Antibody Fv substitutions against slow-type myosin binding protein C

The binder, an antibody Fv, covers a surface of slow-type myosin binding protein C where an acidic loop runs beside strands bearing aromatic and basic side chains. Every structure and binding effect described here is a computational prediction, not a measurement.

Target sequence, possibly a single domain: GSSGSSGTSPPTLLTVDSVTDTTVTMRWRPPDHIGAAGLDGYVLEYCFEGTEDWIVANKDLIDKTKFTITGLPTDAKIFVRVKAVNAAGASEPKYYSQPILVKESGPSSG

Starting design: VH: QVQLQQPGAELVKPGASVKLSCKASGYRVTPGAINWVKQRPGQGLEWIGNINMYVDQIHYNEKFKNKATLTVDTSSSTAYMQLSSLTSDDSAVYYCANSPEYETYWGQGTLVTVSA VL: DIVMTQAAPSVPVTPGESVSISCRSSKSTLNFKGHNRLYWFLQRPGQSPQLLIYRASKRASGVPDRFSGSGSGTAFTLRISRVEAEDVGVYYCLQYDDNLKTFGAGTKLELK

A model of the two together, with the target as the first chain:
């Protein structure tokens, strides 16, 4: 895969962990290949459906492989991506290419 | 439909600052960004940067990072661009435009004239 | 740094002819969904720019079908069939990448 400027490949297996009416929690795995500059953490970004204006969700680099995006409008649809970061820069992104609806599922009827 | 309202003209002195406004109406559901674009007389379009109307996220063209400061007043749906330390090179029409996907609407532009 | 190149600064045309305007990018315009983040704008004399084409090939609302866009990746063409007087102006391509936007220098369409 592509290593980008960091020499480190993108994060892997980006998935949705949970969704509430105002939050989305994403989970992923580390890059398959980590370059000589190592891995300092991650940046998670999202954009609203119909735009490609990516918004950084985290204030500080994420040091785990899970992050909760907060303050989202209920009923919005978003796309999410994550990058691995080190002193040399950021990896190419890993995308969750399906839209995510910001809405908690109702009670189960089954 | 989105409408973007800009004042028609500003006459300013060298060394001063000016704050340009871009009032959005009809702007709705999908939070988006307002882009700022410079056009000197007889010249092409230059993207200055953009600011999201709903979250605190700003992006600048590196060329304009020390010239332009973008802000927003969400209560009035108005984006602002302040230009500092004005010189004759800043004399231009300045447009605001919403983010493109299916439609991009442009303001009518503000002519900034820097003159002693 | 992305460079957008419109090689021809002006193109003369006779009304009724067809014309093509090119735009090249130093970086692929494809996004994660396979769409080209490439836009065409027309600025008529004394007016604000208006959107003609988005996603390299999709006409914006109200744009006549004599305007068409094509291309993918780094090379793009705007074609105007049966040019009319109202089509004169400057045509700009725009790409955005990772929240940064870059215009081409523009191509002026002039009647002969």
């Amino acid at each position: 895969g592509s290593s980008g400027s960091s020499g480190t490949s993108p994060p892997t297996l980006l998935t949705v962990d949970s969704v509430t009416d105002t939050t989305v929690t994403m989970r992923w795995r580390p890059p398959d290949h980590i370059g000589a500059a190592g891995l300092d953490g991650y940046v998670l970004e999202y954009c609203f459906e119909g735009t490609e204006d990516w918004i950084v969700a985290n204030k500080d680099l994420i040091d785990k492989t899970k992050f909760t995006i907060t303050g989202l409008p209920t009923d919005a649809k978003i796309f999410v991506r994550v990058k691995a970061v080190n002193a040399a820069g950021a990896s190419e992104p890993k995308y969750y290419s399906q839209p995510i609806l910001v809405k908690e599922s109702g009670p189960s009827s089954g | 439909q989105v409408q973007l309202q800009q004042p028609g003209a500003e006459l300013v002195k060298p060394g001063a600052s000016v704050k340009l406004s871009c009032k959005a109406s009809g702007y709705r559901v999908t939070p988006g960004a307002i882009n700022w674009v410079k056009q000197r007389p007889g010249q092409g379009l230059e993207w200055i940067g953009n600011i999201n109307m709903y979250v605190d996220q700003i992006h600048y063209n590196e060329k304009f990072k020390n010239k332009a400061t973008l802000t927003v007043d969400t209560s009035s749906s108005t984006a602002y661009m302040q230009l500092s330390s004005l010189t004759s090179d800043d004399s231009a029409v300045y447009y605001c435009a919403n983010s493109p996907e299916y439609e991009t609407y442009w303001g009518q532009g503000t002519l900034v004239t820097v003159s002693a | 740094d992305i460079v957008m190149t419109q090689a021809a600064p002006s193109v003369p045309v006779t009304p009724g002819e067809s014309v093509s305007i090119s735009c090249r990018s130093s970086k692929s315009t494809l996004n994660f969904k396979g769409h080209n983040r490439l836009y065409w704008f027309l600025q008529r004399p004394g007016q604000s720019p208006q959107l003609l084409i988005y996603r390299a090939s999709k006409r914006a609302s109200g744009v006549p079908d004599r305007f068409s866009g094509s291309g993918s990746g780094t090379a793009f063409t705007l074609r105007i069939s049966r040019v009319e007087a109202e089509d004169v102006g400057v045509y700009y391509c725009l790409q955005y990448d990772d929240n940064l936007k870059t215009f081409g220098a523009g191509t002026k369409l002039e009647l002969k």

Numbering is sequential along each chain, and binder residues are marked heavy or light. Each trial is compared with the parent, the best design so far.

Trial 1. Light N99L comes out behind in the prediction, and the parent stays. In CDR-L3, light N99 lies against target D53 and W54 and hydrogen-bonds to the W54 backbone. Leucine is similar in size but cannot make a side-chain hydrogen bond, which may contribute to the loss. The variant has no reliable pose to check this against.

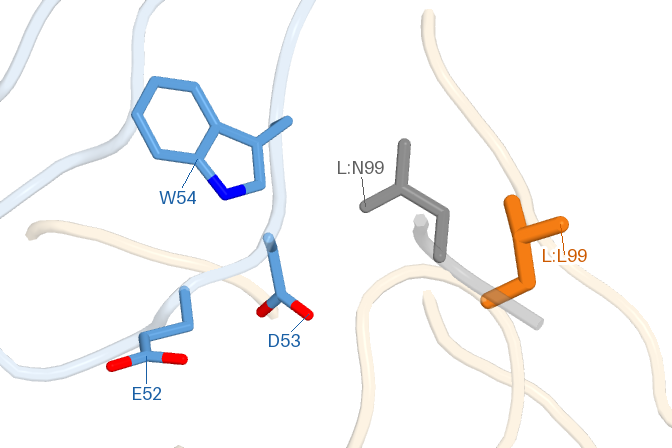
Light N99L beside target E52, D53 and W54, with the old side chain gray, the new one orange and target residues blue. Throughout, dashed lines are the polar contacts of just the one model drawn; the text counts only contacts that most of the models share.

Trial 2. With heavy E101L and light F32T, predicted binding is greatly reduced. In the parent, heavy E101 of CDR-H3 rests on target G50, and light F32 of CDR-L1 contacts target W54, F79, Y95 and S97. Losing a ring among so many aromatics is a plausible cause, but the two substitutions cannot be separated and the new pose is uncertain.

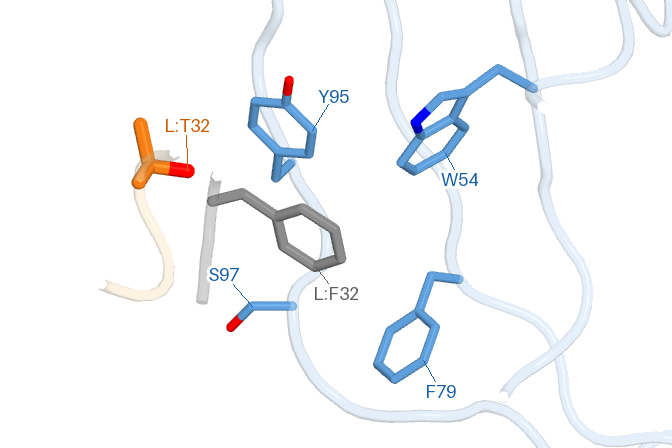
Light F32T laid onto the parent's pose, with target W54, F79, Y95 and S97.

Trial 3. Heavy P31A improves predicted binding and is carried forward. The CDR-H1 proline sits against target F48, whereas alanine only grazes target T51. Its neighbours take over, with heavy T30 meeting target F48 and heavy V29 reaching target P73. Removing the rigid proline probably lets the loop settle differently.

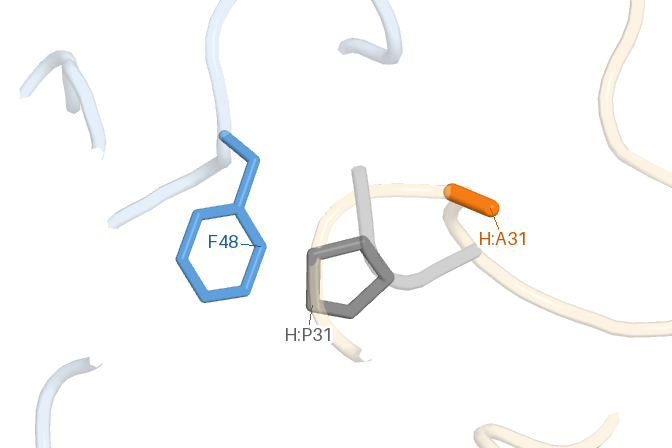
Heavy P31A near target F48.

Trial 4. Heavy A31N with light F32L falls far behind in the prediction. Asparagine adds polar bulk where alanine hardly meets the target. Leucine stays hydrophobic but lacks the flat ring that lies against target W54, F79 and Y95. With no dependable pose, either change could be responsible.

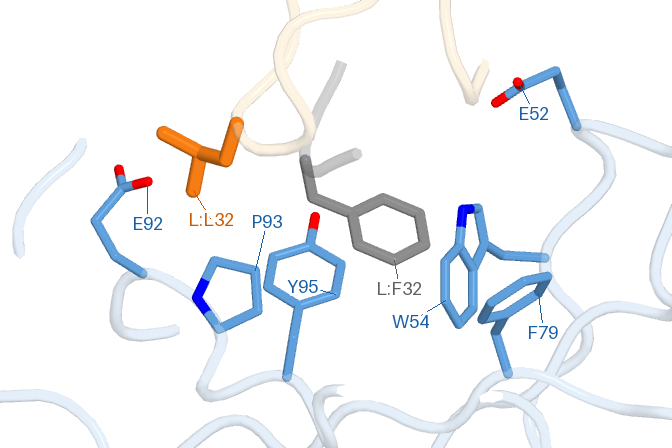
Light F32L with target E52, W54, F79, E92, P93 and Y95.

Trial 5. Light F32S alone sharply reduces predicted binding, so this position matters in its own right. The variant cannot be placed with confidence, but a small polar serine presumably leaves bare the surface of target W54, F79 and Y95 that phenylalanine covers.

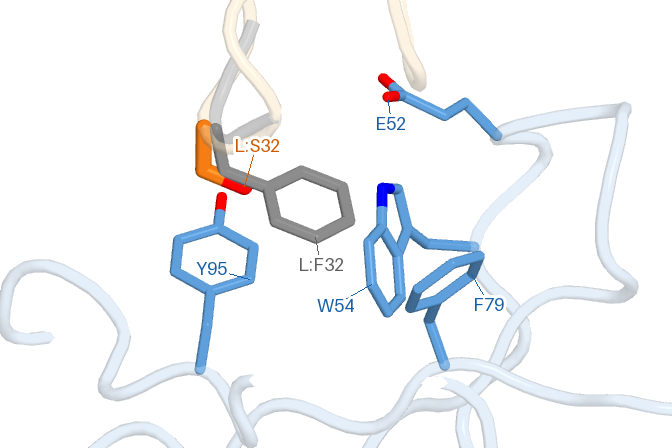
Light F32S laid onto the parent's pose, with target E52, W54, F79 and Y95.

Trial 6. The CDR-H2 pair heavy V55M and Q57V comes out behind in the prediction. Both positions contact target I55 before and after. What disappears is the hydrogen bond from heavy Q57 to the target V56 backbone, which a valine side chain cannot supply. That is a likely cost, although the methionine may also contribute.

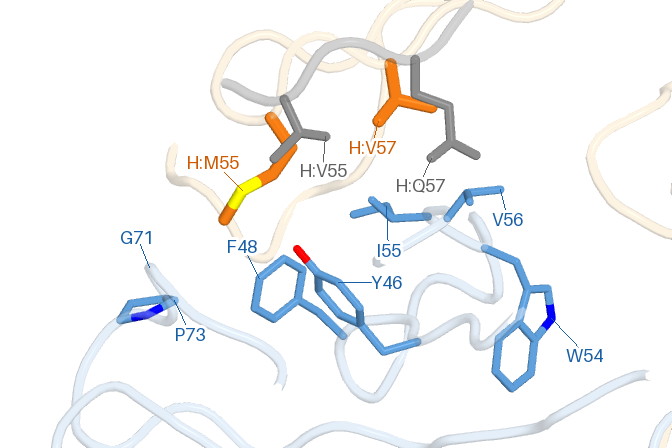
Heavy Q57V and V55M with target Y46, F48, W54, I55, V56, G71 and P73.

Trial 7. For light F32D, predicted binding is much reduced and no trustworthy pose emerges. Aspartate removes the ring from target W54, F79 and Y95 and puts a negative charge near an acidic loop. Since neutral serine also fares very poorly, the missing ring seems explanation enough.

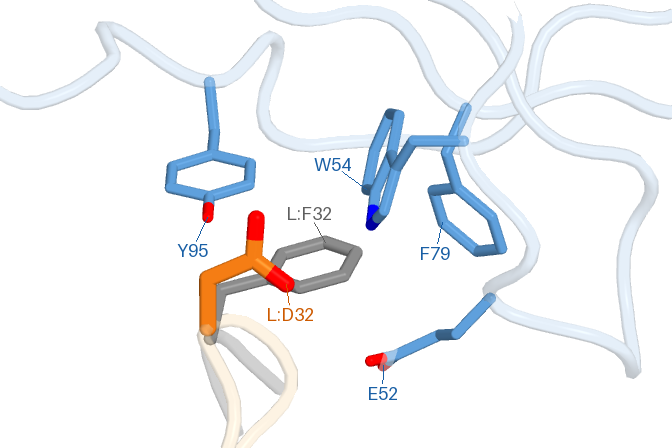
Light F32D laid onto the parent's pose, with target E52, W54, F79 and Y95.

Trial 8. Light F32Y and Y96E together reduce predicted binding. Tyrosine keeps a ring on target W54 and Y95 but loses target F79. In CDR-L3, light Y96 only brushes target T51, while the new glutamate lies against target E52, pairing like charges. Either could hurt. The drop is smaller than with any non-aromatic residue tried at light 32, consistent with a preference for a ring.

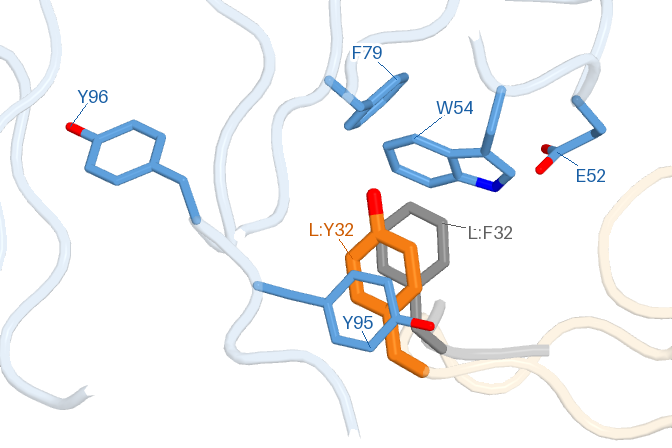
Light F32Y with target E52, W54, F79, Y95 and Y96.

Trial 9. Light R37S with N99R comes out ahead in the prediction and becomes the parent. In CDR-L1, light R37 lies against target E52, which serine scarcely reaches. Light R99 gives up asparagine's hydrogen bond to target W54 and finds no stable partner. The thinner contacts do not explain the gain, and neither substitution can be credited alone.

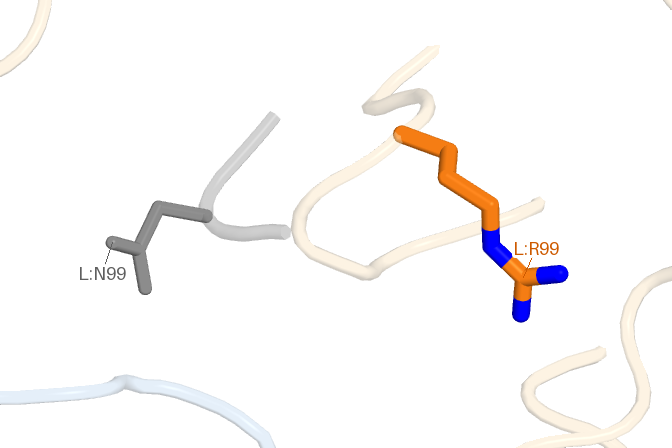
Light N99R, with the parent laid onto the new pose and no target residue close enough to draw.

Trial 10. Light D98T leaves the design far behind in the prediction. This CDR-L3 aspartate forms a salt bridge with target R81, which neutral threonine cannot replace. The new pose is unreliable, but as the only change, the substitution suggests that this charge pair is an anchor.

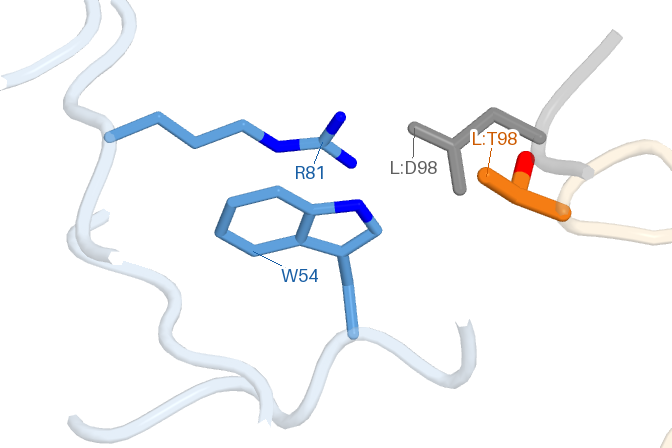
Light D98T with target W54 and R81.

Trial 11. Heavy E101Q plus light Y39N greatly reduces predicted binding. Heavy 101 shifts from target G50 to T51, hydrogen-bonding to its backbone, and light 39 in CDR-L1 loses a marginal contact with target E52. At target D53, light K101 gains a salt bridge while light Y96 loses a hydrogen bond. These exchanges do not clearly account for so large a drop.

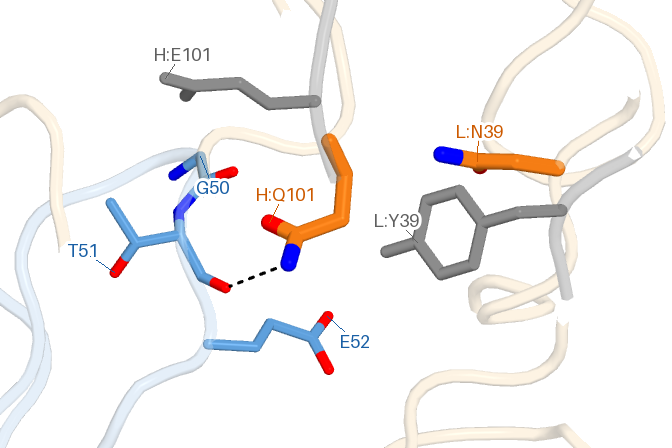
Heavy E101Q and light Y39N with target G50, T51 and E52.

Trial 12. With heavy S99D and light R55K, the design comes out far behind in the prediction and lacks a credible pose. Heavy S99 in CDR-H3 hydrogen-bonds to target D53, so an aspartate there would face another acid. Repulsion seems a likelier cause than the conservative CDR-L2 change, where light R55 only skims target G50, but neither is tested alone.

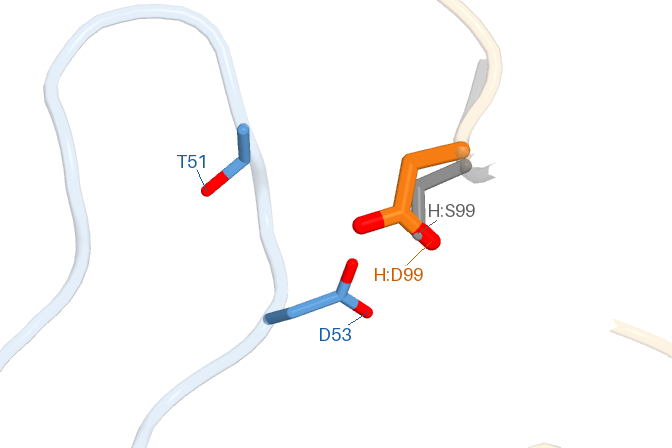
Heavy S99D laid onto the parent's pose, with target T51 and D53.

Trial 13. Heavy N52I and light R99N improve predicted binding, and both are kept. In CDR-H2, asparagine hardly reaches target I55, while isoleucine fits against both I55 and D53. The restored light N99 again contacts target W54 and hydrogen-bonds to its backbone. Together these gains appear to outweigh the loss of heavy V29's contact with target P73 and heavy S99's hydrogen bond to target D53.

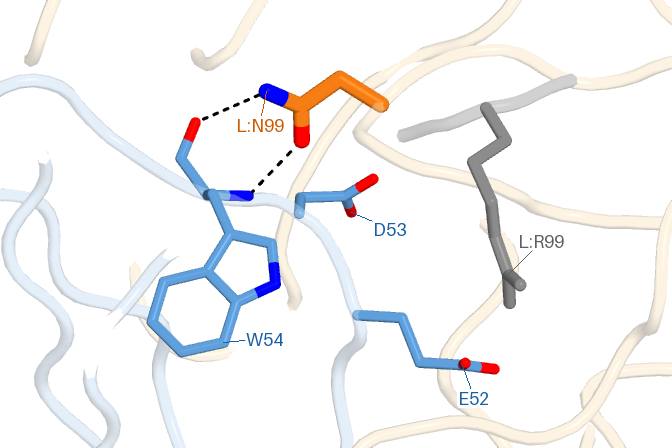
Light R99N with target E52, D53 and W54, the parent laid onto the new pose.

Trial 14. Predicted binding is reduced by heavy T30I with light N31D. Isoleucine contacts target F48 just as threonine does, adding no new partner. In CDR-L1, light N31 is just within reach of target E52, and aspartate makes no lasting contact. Repulsion from the acidic loop may be involved, though the contacts leave the cause open.

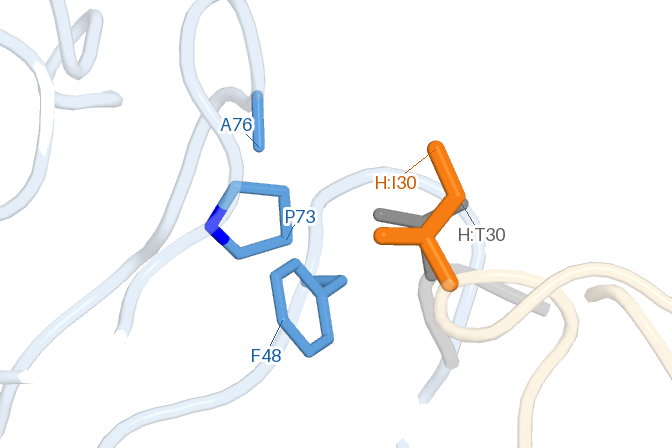
Heavy T30I with target F48, P73 and A76.

Trial 15. Heavy Q57Y and E101Y come out behind in the prediction. Heavy Y57 still contacts target I55 and hydrogen-bonds to the V56 backbone, but no longer packs against V56. Heavy Y101 lies on target G50 and T51, without the parent's backbone hydrogen bond to G50. CDR-H2 gains contacts with target F48, D53 and P73, but heavy V29 and T30 leave target F48, and heavy A33 loses its backbone hydrogen bond to target D53. The trade appears unfavorable.

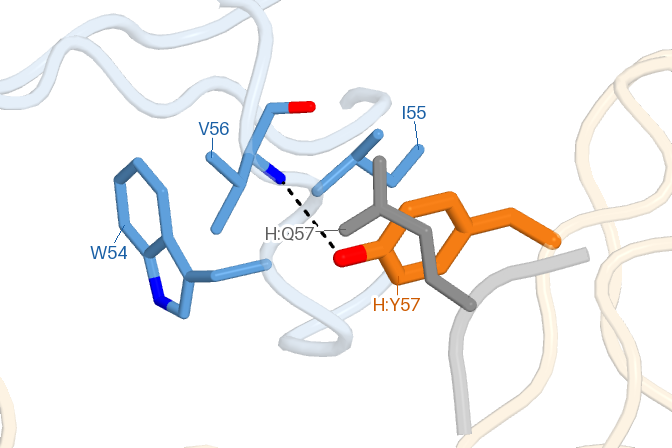
Heavy Q57Y with target W54, I55 and V56.

Trial 16. Heavy Y54F with Q57Y also reduces predicted binding. Heavy F54 in CDR-H2 reaches target P73, where tyrosine has no firm contact, and heavy Y57 behaves as in trial 15. Heavy A31 and V55 meet target F48 and heavy N50 hydrogen-bonds to target D53, but the same heavy V29, T30 and A33 contacts vanish. This recurrence suggests that the shared tyrosine shifts the heavy chain, though it is never tested alone.

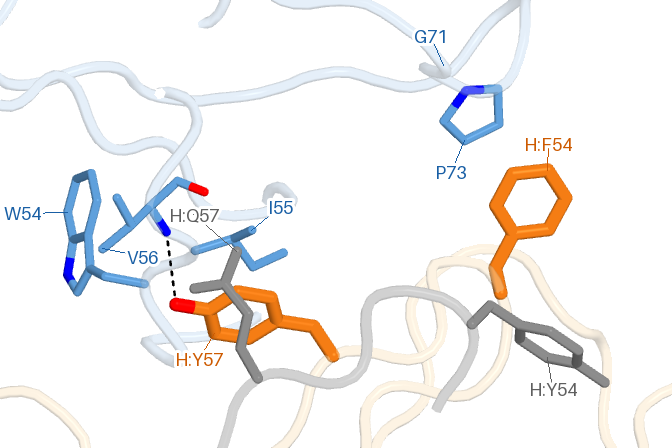
Heavy Q57Y and Y54F with target W54, I55, V56, G71 and P73.

The best design overall comes from trial 13 and carries heavy P31A, heavy N52I and light R37S. It is far ahead of the start in predicted binding, with a confidently modelled interface.

Final design: VH: QVQLQQPGAELVKPGASVKLSCKASGYRVTAGAINWVKQRPGQGLEWIGNIIMYVDQIHYNEKFKNKATLTVDTSSSTAYMQLSSLTSDDSAVYYCANSPEYETYWGQGTLVTVSA VL: DIVMTQAAPSVPVTPGESVSISCRSSKSTLNFKGHNSLYWFLQRPGQSPQLLIYRASKRASGVPDRFSGSGSGTAFTLRISRVEAEDVGVYYCLQYDDNLKTFGAGTKLELK

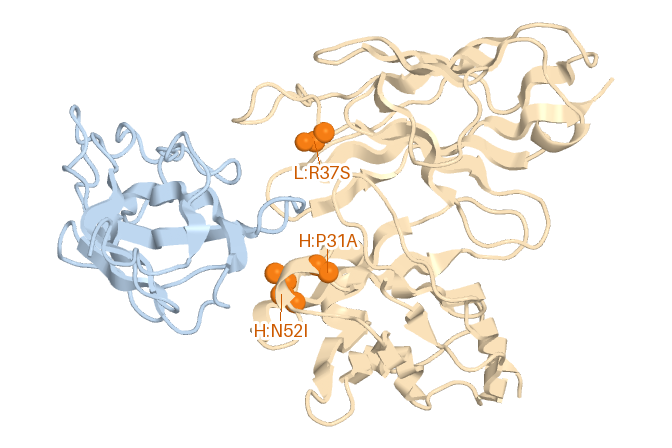
The final complex, with the target pale blue, the binder pale orange and side chains that differ from the start as orange spheres.

Against this target, the predictions most clearly favor phenylalanine at light 32, lying on target W54, F79 and Y95, and an acid at light 98, paired with target R81. They favor alanine over proline at heavy 31, leaving heavy V29 and T30 to cover target F48. With less direct support, they favor aliphatic side chains at heavy 52 and 55 against target I55, and amides at heavy 57 and light 99 that hydrogen-bond to the backbone of target V56 and W54.

In the best model, target E52 and D53 are met by neutral hydrogen-bond partners: light S37, Y39 and Y96 and the heavy A33 backbone. The predictions disfavor losing the light 32 ring or the light 98 charge, and every combination that adds an acid near this loop falls behind. Even so, no variant replacing the existing acid at heavy 101 comes out ahead, so charge alone is an incomplete guide.